# Shaping an antibody Fv against a DUF3297 family protein

The surface covered by the binder was mostly loops, several rich in arginine, bordered by an acidic helical stretch and a few strand residues. It belonged to a DUF3297 family protein from an unclassified Lysobacter. All structures and binding outcomes were computed, and none was confirmed by experiment.

Target sequence: MTDAMPDRLSNDPRSKFYDEALLDRGIGVRFNGEDRTNIEEYCVSEGWVRVQVGRALDRRGQPMTMKIKGVVEPYLRAPEAE

Starting Fv: VH: EVQLVQSGAEVKKPGASVKVSCKASGYRFTNYHMYWVRQAPGQGLEWIGEIVPGNGAANFNEKFKSRATLTVDTSTSTAYLELSSLRSEDTAVYYCARSRGNYYWGQGTLVTVSS VL: DIQMTQSPSSLSASVGDRVTITCKASQNIDNAVAWFQQKPGKAPKGLIYSASNLHSGVPSRFSGSGSGTDFTLTISSLQPEDFATYYCQQFESATKTFGQGTKVEIK

Folding the sequences together gives this model.
């Protein structure tokens, strides 16, 4: 109840789902019950994350991603704990 | 608070190499990218390259590609720029900056190349 | 590489003036431009991302506009702490490039 996470959030500042203030607070994402790193975007209602694919970069120098379906649980991380 | 703390000033001779460190704190290191930028005395900003700490991939300005190496140590949240075959025109302040989001910059590292 | 050309190279303005700085890209970069402020002897500071979005903590007197090739940074009422050099930077291509800078002097 205290800190509701949006249904969809992206690390890409060009995305309409980018939220600078929220990202600066530090977020985590559990995917299928486990914390997952290298997530570029998530959507809870549609049940997916976009994850980085190896070391591949696109023409803009950004990580290439793939969409993976599953249970998505975003949360705000404790400050500086990790 | 987000902080980027760089290593101290360096004086080098032509032909040498320099390695500048940039220690990040106050955020999850692998969630953002890191720029390296330099500024020669009295000049504008010049982008050197960018590294993705989560996977180690890097892009470079073609001008520097043959001489620059970008690396990270995720266990210490530290990024490194190494520039080899130094010349006098490489004299500059070198900055790291967190990219992809709210940009935070290191304090700068003066590298002086003189014979 | 995508060239970013700023104008003017320098300007003088009084406290309270409206200041406009332009940046022209050599090709279409949609909204992939950022603006930075650098005071003498200091590291740069981010102001604007994606052409028009203010970073957290940036005063609302700063605004950005434009898309495609022509971009503008505006300071609606210049304050004494705003004299600095301003840079645009494109992030459309893998190789990022800065404009040459615009020095704003208070006079």
């Amino acid at each position: 109840m205290t800190d509701a996470m949006p249904d969809r959030l992206s690390n890409d500042p060009r995305s309409k789902f980018y939220d600078e203030a929220l990202l600066d607070r530090g977020i985590g994402v559990r995917f299928n019950g486990e914390d997952r790193t290298n997530i570029e975007e998530y959507c809870v209602s549609e049940g997916w994350v976009r994850v980085q694919v190896g070391r591949a970069l696109d023409r803009r120098g950004q990580p290439m991603t793939m969409k993976i379906k599953g249970v998505v649980e975003p949360y705000l991380r404790a400050p500086e704990a990790e | 608070e987000v902080q980027l703390v760089q290593s101290g000033a360096e004086v080098k001779k032509p032909g040498a190499s320099v390695k500048v460190s940039c220690k990040a704190s106050g955020y999850r290191f692998t969630n953002y990218h890191m720029y390296w930028v330099r500024q020669a005395p009295g000049q504008g900003l010049e982008w050197i390259g960018e590294i993705v700490p989560g996977n180690g991939a890097a892009n470079f300005n073609e001008k520097f590609k043959s001489r620059a190496t970008l690396t990270v140590d995720t266990s210490t949240s530290t990024a490194y720029l190494e520039l080899s075959s130094l010349r006098s025109e490489d004299t500059a302040v070198y900055y790291c900056a967190r990219s992809r989001g709210n940009y935070y910059w290191g304090q700068g590292t003066l590298v002086t190349v003189s014979s | 590489d995508i060239q970013m050309t700023q104008s003017p190279s320098s300007l003088s303005a009084s406290v309270g003036d409206r200041v406009t700085i332009t940046c022209k890209a050599s090709q279409n970069i949609d909204n992939a431009v950022a603006w930075f402020q650098q005071k003498p002897g200091k590291a740069p500071k981010g102001l604007i991302y994606s052409a028009s979005n203010l970073h957290s903590g940036v005063p609302s007197r700063f605004s950005g506009s434009g898309s495609g090739t022509d971009f503008t940074l505006t300071i609606s009422s210049l304050q004494p702490e705003d004299f600095a050099t301003y840079y645009c930077q494109q992030f459309e291509s893998a190789t990022k490039t800065f404009g040459q800078g615009t020095k704003v002097e208070i006079k």

Residues are numbered sequentially along each chain, not by an antibody convention. Each variant was built on the incumbent, the best design so far, and compared with it.

## Variant 1: CDR-H1 and CDR-L3

With heavy-chain R28Y and light-chain S93T, the binder was predicted to hold the target more firmly. Heavy-chain R28 had pressed against target R77, bringing like charges together. The neutral tyrosine kept that contact and also lay against target G26, which may have helped. Light-chain T93, like the serine, only grazed target R59 and R60. Both mutations were carried forward.

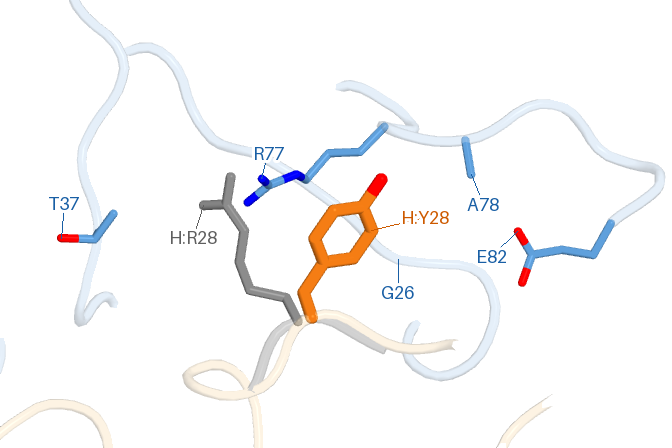
Heavy-chain R28Y near target G26, R77 and A78, with the old side chain gray, the new one orange and target residues blue. These views use one predicted model apiece and draw its polar contacts as dashes; some don't hold up in repeat predictions, and the text doesn't count them.

## Variant 2: CDR-H2 and CDR-L1

Carrying heavy-chain G54N and light-chain A32G, the binder was expected to attach more firmly. Glycine had scarcely reached the target, whereas the asparagine hydrogen-bonded to target T37 and Q52 and rested against N38, a plausible match of an amide to a polar patch. Light-chain position 32 remained marginal, but neighboring N31 gained a hydrogen bond to target R14. Either change could have contributed, and both were kept.

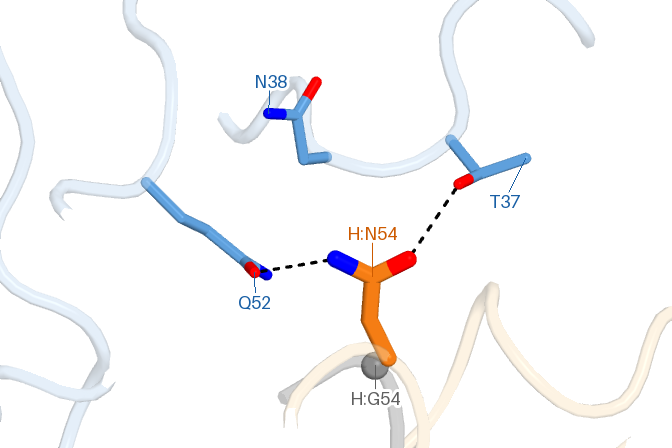
Heavy-chain G54N beside target T37, N38 and Q52.

## Variant 3: CDR-L1 and CDR-L2

Light-chain G32N and S56A weakened predicted binding. The asparagine made closer contact with target R14, and the alanine preserved the backbone hydrogen bond to target E20. Farther away, CDR-H3 contacts shifted: heavy-chain R100 lost its hydrogen bond to target N11, while heavy-chain N102 left target E20 for D24. These mixed changes gave no clear explanation, and the incumbent stayed.

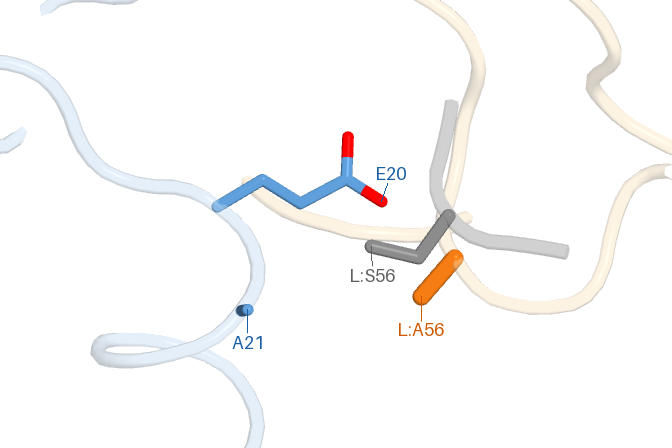
Light-chain S56A beside target E20 and A21.

## Variant 4: CDR-H3 and CDR-L2

With heavy-chain R100Q and light-chain S50R, the modelled hold on the target was far weaker. Heavy-chain R100 had formed a salt bridge with target E40 and hydrogen bonds to Q62 and the N11 backbone. The shorter, uncharged glutamine only brushed the surface. Light-chain R50 kept the bond to the target P13 backbone and added contacts with S15 and R14, but brought positive charge near that arginine. Losing the salt bridge was a likely cost, and the pair was discarded.

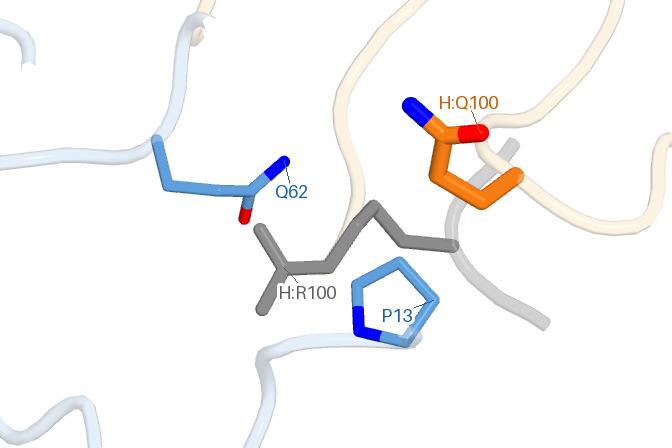
Heavy-chain R100Q near target P13 and Q62, with the old binder laid onto the new pose.

## Variant 5: CDR-H3 and CDR-L3

Carrying heavy-chain R100D and light-chain K96D, the binder was predicted to attach far less firmly, and it could not be placed reliably on the target. Heavy-chain R100 had paired with target E40, and light-chain K96 had hydrogen-bonded to the target R60 backbone. Aspartate could replace neither role and might have been repelled by E40. Neither reversal of charge was kept.

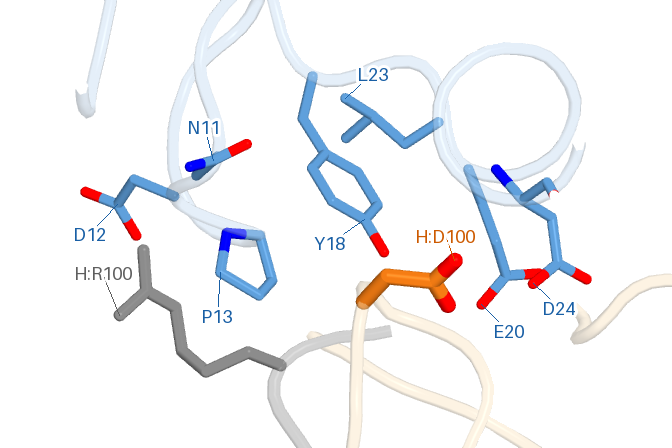
Heavy-chain R100D near target N11, P13, Y18 and E20, with the variant laid onto the earlier design's pose.

## Variant 6: CDR-H1 and CDR-H3

Heavy-chain Y32F and S99T improved predicted binding. The tyrosine had hydrogen-bonded to the backbone of target L23. Without the hydroxyl, the ring settled against L23 and D24 in the helix, suggesting that close fit mattered more than that bond. Neither residue at position 99 steadily touched the target, though an indirect effect was possible. Heavy-chain E50 also gained a hydrogen bond to target Q62. This variant became the incumbent.

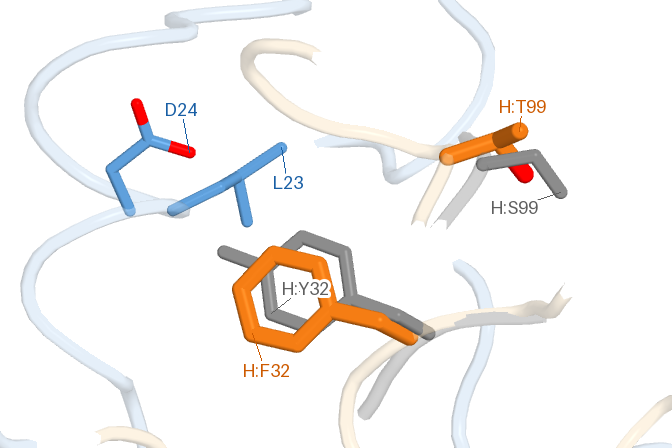
Heavy-chain Y32F and S99T near target L23 and D24.

## Variant 7: CDR-H2 and CDR-L3

With heavy-chain N55S and light-chain T93Y, the binder was expected to hold the target less firmly. Serine retained the contacts with target R55 but lost the asparagine's hydrogen bonds to target Q52 and the G54 backbone, probably because it was too short. Light-chain Y93 remained peripheral despite its size. The incumbent stood.

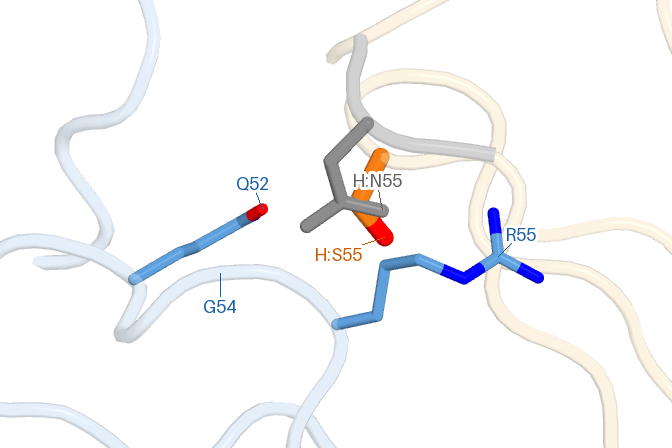
Heavy-chain N55S beside target Q52, G54 and R55.

## Variant 8: CDR-H3 and CDR-L1

Carrying heavy-chain G101I and light-chain D30N, the binder attached less firmly in the prediction. Isoleucine lay against target L23 and D24, which glycine had hardly approached, but heavy-chain N102 lost its backbone hydrogen bond to D24. The branched side chain may have crowded the loop. Light-chain D30N removed a negative charge from the fringe of target R14 and R60, another possible cost. Both were dropped.

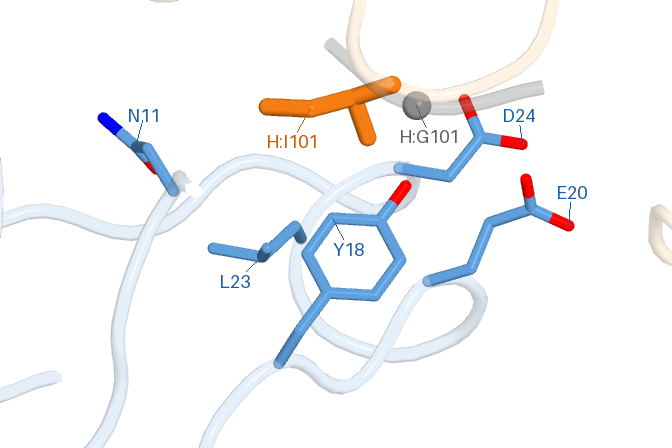
Heavy-chain G101I near target Y18, E20, L23 and D24.

## Variant 9: CDR-H2 and CDR-L3

Heavy-chain N55Y and light-chain T93D weakened computed binding. Tyrosine hydrogen-bonded to target N38 and covered Q52, G54 and R55, but gave up the amide's bonds to Q52 and G54. As with serine, those lost bonds were a plausible cause. Light-chain D93 formed no salt bridge with nearby target R59 or R60. The incumbent was retained.

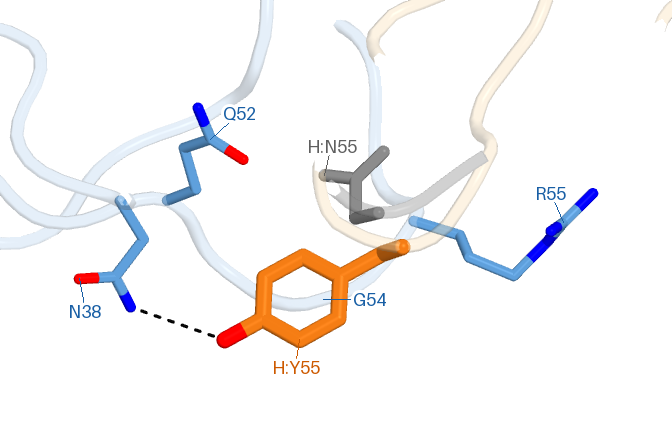
Heavy-chain N55Y among target N38, Q52, G54 and R55.

## Variant 10: CDR-H1 and CDR-H2

With heavy-chain Y28K and N54V, the binder was predicted to hold the target about as firmly. Lysine restored a like charge beside target R77 and lost the hydrogen bond that tyrosine by then made to the A78 backbone. Valine traded hydrogen bonds to target T37 and Q52 for nonpolar contact with T37. The contacts did not explain the tie, which suggested that neither Y28 nor N54 was indispensable. The incumbent stayed.

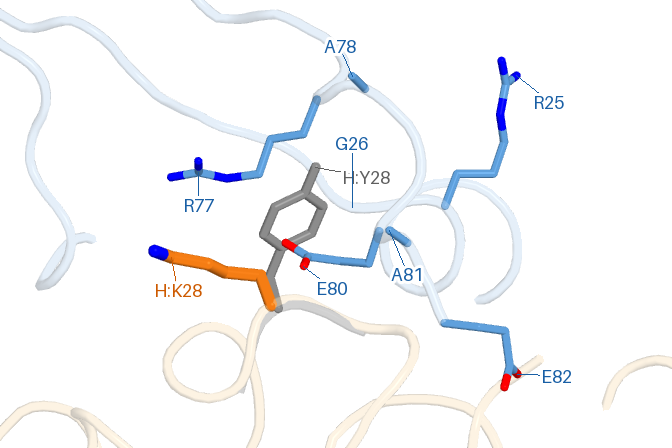
Heavy-chain Y28K near target G26, R77 and A78.

## Variant 11: CDR-H2 and CDR-H3

Carrying heavy-chain N55Y and R100H, the binder was expected to attach less firmly. Tyrosine again replaced hydrogen bonds to target Q52 and G54 with one to N38. Histidine kept a bond to target Q62 and touched P13, but the salt bridge to E40 vanished, consistent with a need for arginine's reach and charge. The costs could not be separated, and neither mutation was kept.

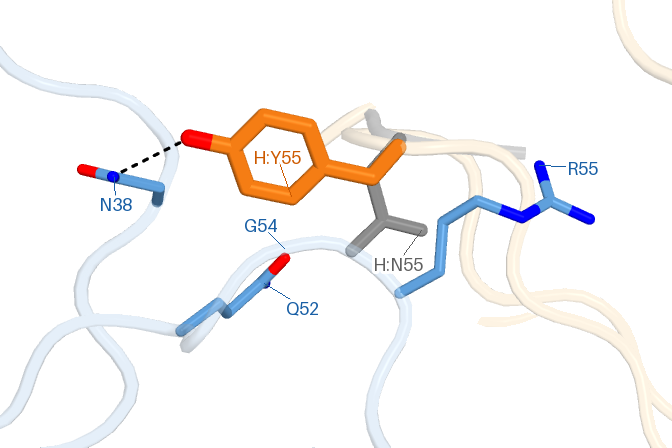
Heavy-chain N55Y with target N38, Q52, G54 and R55.

## Variant 12: CDR-H1 and CDR-L2

Heavy-chain Y28D and light-chain S56P reduced predicted binding. Although opposite in charge to target R77, the short aspartate hardly reached it and lost the bond to A78. Proline nestled against target E20 and A21 but, lacking a backbone NH, could not keep serine's hydrogen bond to E20. A new salt bridge between light-chain D30 and target R60 apparently did not compensate, and the pair was rejected.

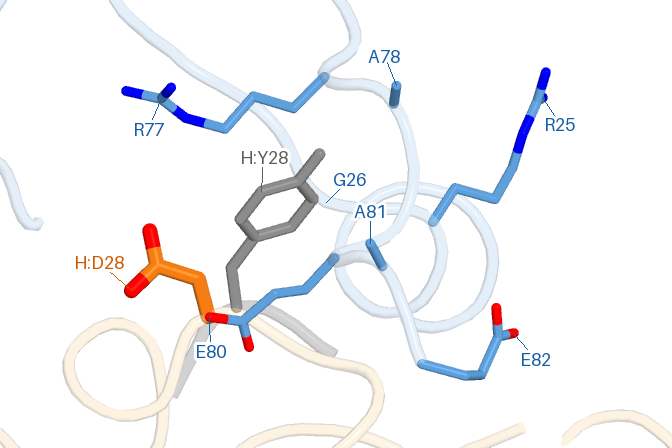
Heavy-chain Y28D near target G26, R77 and A78.

## Variant 13: CDR-H1 and CDR-H2

With heavy-chain Y27W and E50Y, the binder was predicted to hold the target far less firmly. Position 27 went from no steady contact to skimming target D24 and E80. Heavy-chain Y50 touched and hydrogen-bonded to target G61, replacing glutamate's bond to Q62. Heavy-chain Y28 and N102 lost their bonds to target A78 and D24, respectively, so the larger rings may have disturbed the loops. The incumbent remained.

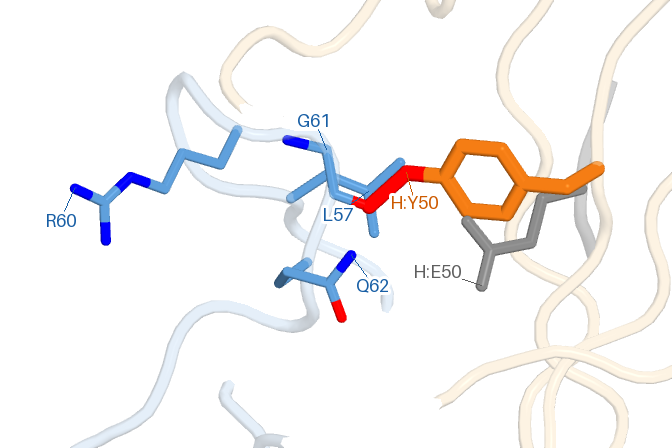
Heavy-chain E50Y near target L57, R60, G61 and Q62.

## Variant 14: CDR-H1 and CDR-L1

Carrying heavy-chain F32M and light-chain I29R, the binder had a far weaker modelled attachment. Methionine touched target L23 but not D24. Light-chain R29 lost the isoleucine's backbone hydrogen bond to target R14, and light-chain E92 lost its salt bridge to target R59. Position 29 usually points inward to support CDR-L1, so a charge there may have distorted the loop. Both mutations were discarded.

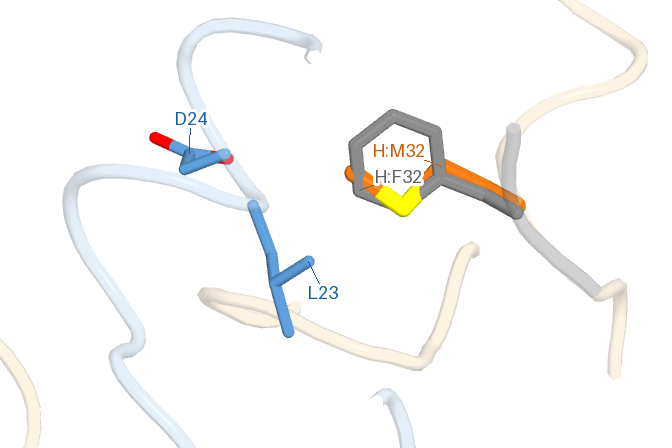
Heavy-chain F32M beside target L23 and D24.

## Variant 15: CDR-H1 and CDR-L1

Heavy-chain F32L and light-chain D30Y lowered predicted affinity. Leucine only just reached target L23 and missed D24, suggesting, as methionine had, that the flat ring fitted this helix better. Light-chain Y30 made little contact with target R14 and removed a negative charge from a basic neighborhood. The incumbent was unchanged.

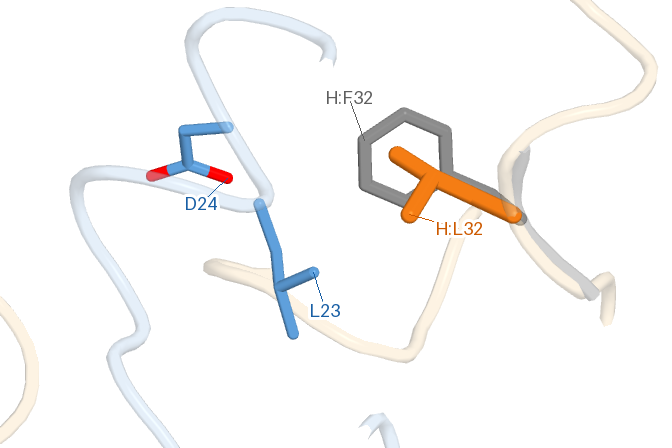
Heavy-chain F32L beside target L23 and D24.

## Variant 16: Light-chain framework and CDR-L2

With light-chain Y49L and H55L, the binder was expected to hold the target less firmly. L49 kept contact with target P13 but lost Y18. L55 could not reproduce histidine's hydrogen bond to target E20, and light-chain S56 lost its bond to E20 as well. Aliphatic side chains seemed poorly suited to this aromatic and acidic patch, and neither was kept.

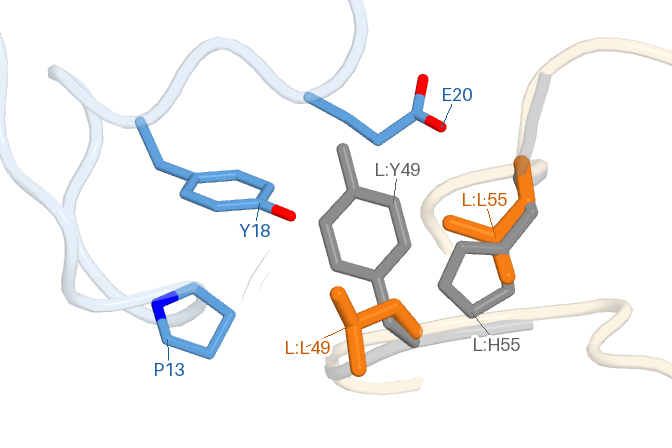
Light-chain Y49L and H55L near target P13, Y18 and E20.

## What the predictions favored

The best design was variant 6, predicted to bind far better than the start, with a confidently modelled interface. It carried heavy-chain R28Y, Y32F, G54N and S99T, and light-chain A32G and S93T.

Final Fv: VH: EVQLVQSGAEVKKPGASVKVSCKASGYYFTNFHMYWVRQAPGQGLEWIGEIVPNNGAANFNEKFKSRATLTVDTSTSTAYLELSSLRSEDTAVYYCARTRGNYYWGQGTLVTVSS VL: DIQMTQSPSSLSASVGDRVTITCKASQNIDNGVAWFQQKPGKAPKGLIYSASNLHSGVPSRFSGSGSGTDFTLTISSLQPEDFATYYCQQFETATKTFGQGTKVEIK

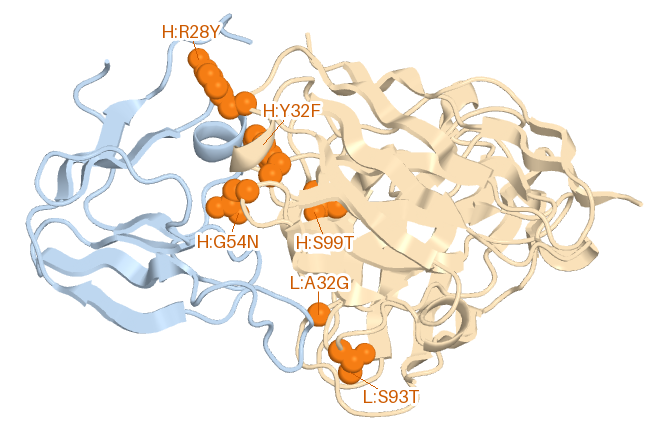
The final complex, with the target pale blue, the binder pale orange and side chains that differ from the start as orange spheres.

Because mutations came in pairs, preferences at single positions were inferences. On the heavy chain, the predictions favored arginines at 98 and 100 for target D24 and E40, phenylalanine at 32 against target L23 and D24, and asparagine at 55 for target Q52 and G54. Positions 28 and 54 appeared more tolerant.

On the light chain, the favored design set aromatic Y49 against target P13 and Y18, with H55 and the S56 backbone bonding to target E20. Acidic E92 met target R14, R59 and R60, and K96 bonded to the R60 backbone.

The predictions argued against replacing heavy-chain R100 or N55, enlarging heavy-chain Y27, E50 or G101, and putting a charge at light-chain I29. Added bulk generally fared poorly when it came at the expense of existing hydrogen bonds and salt bridges.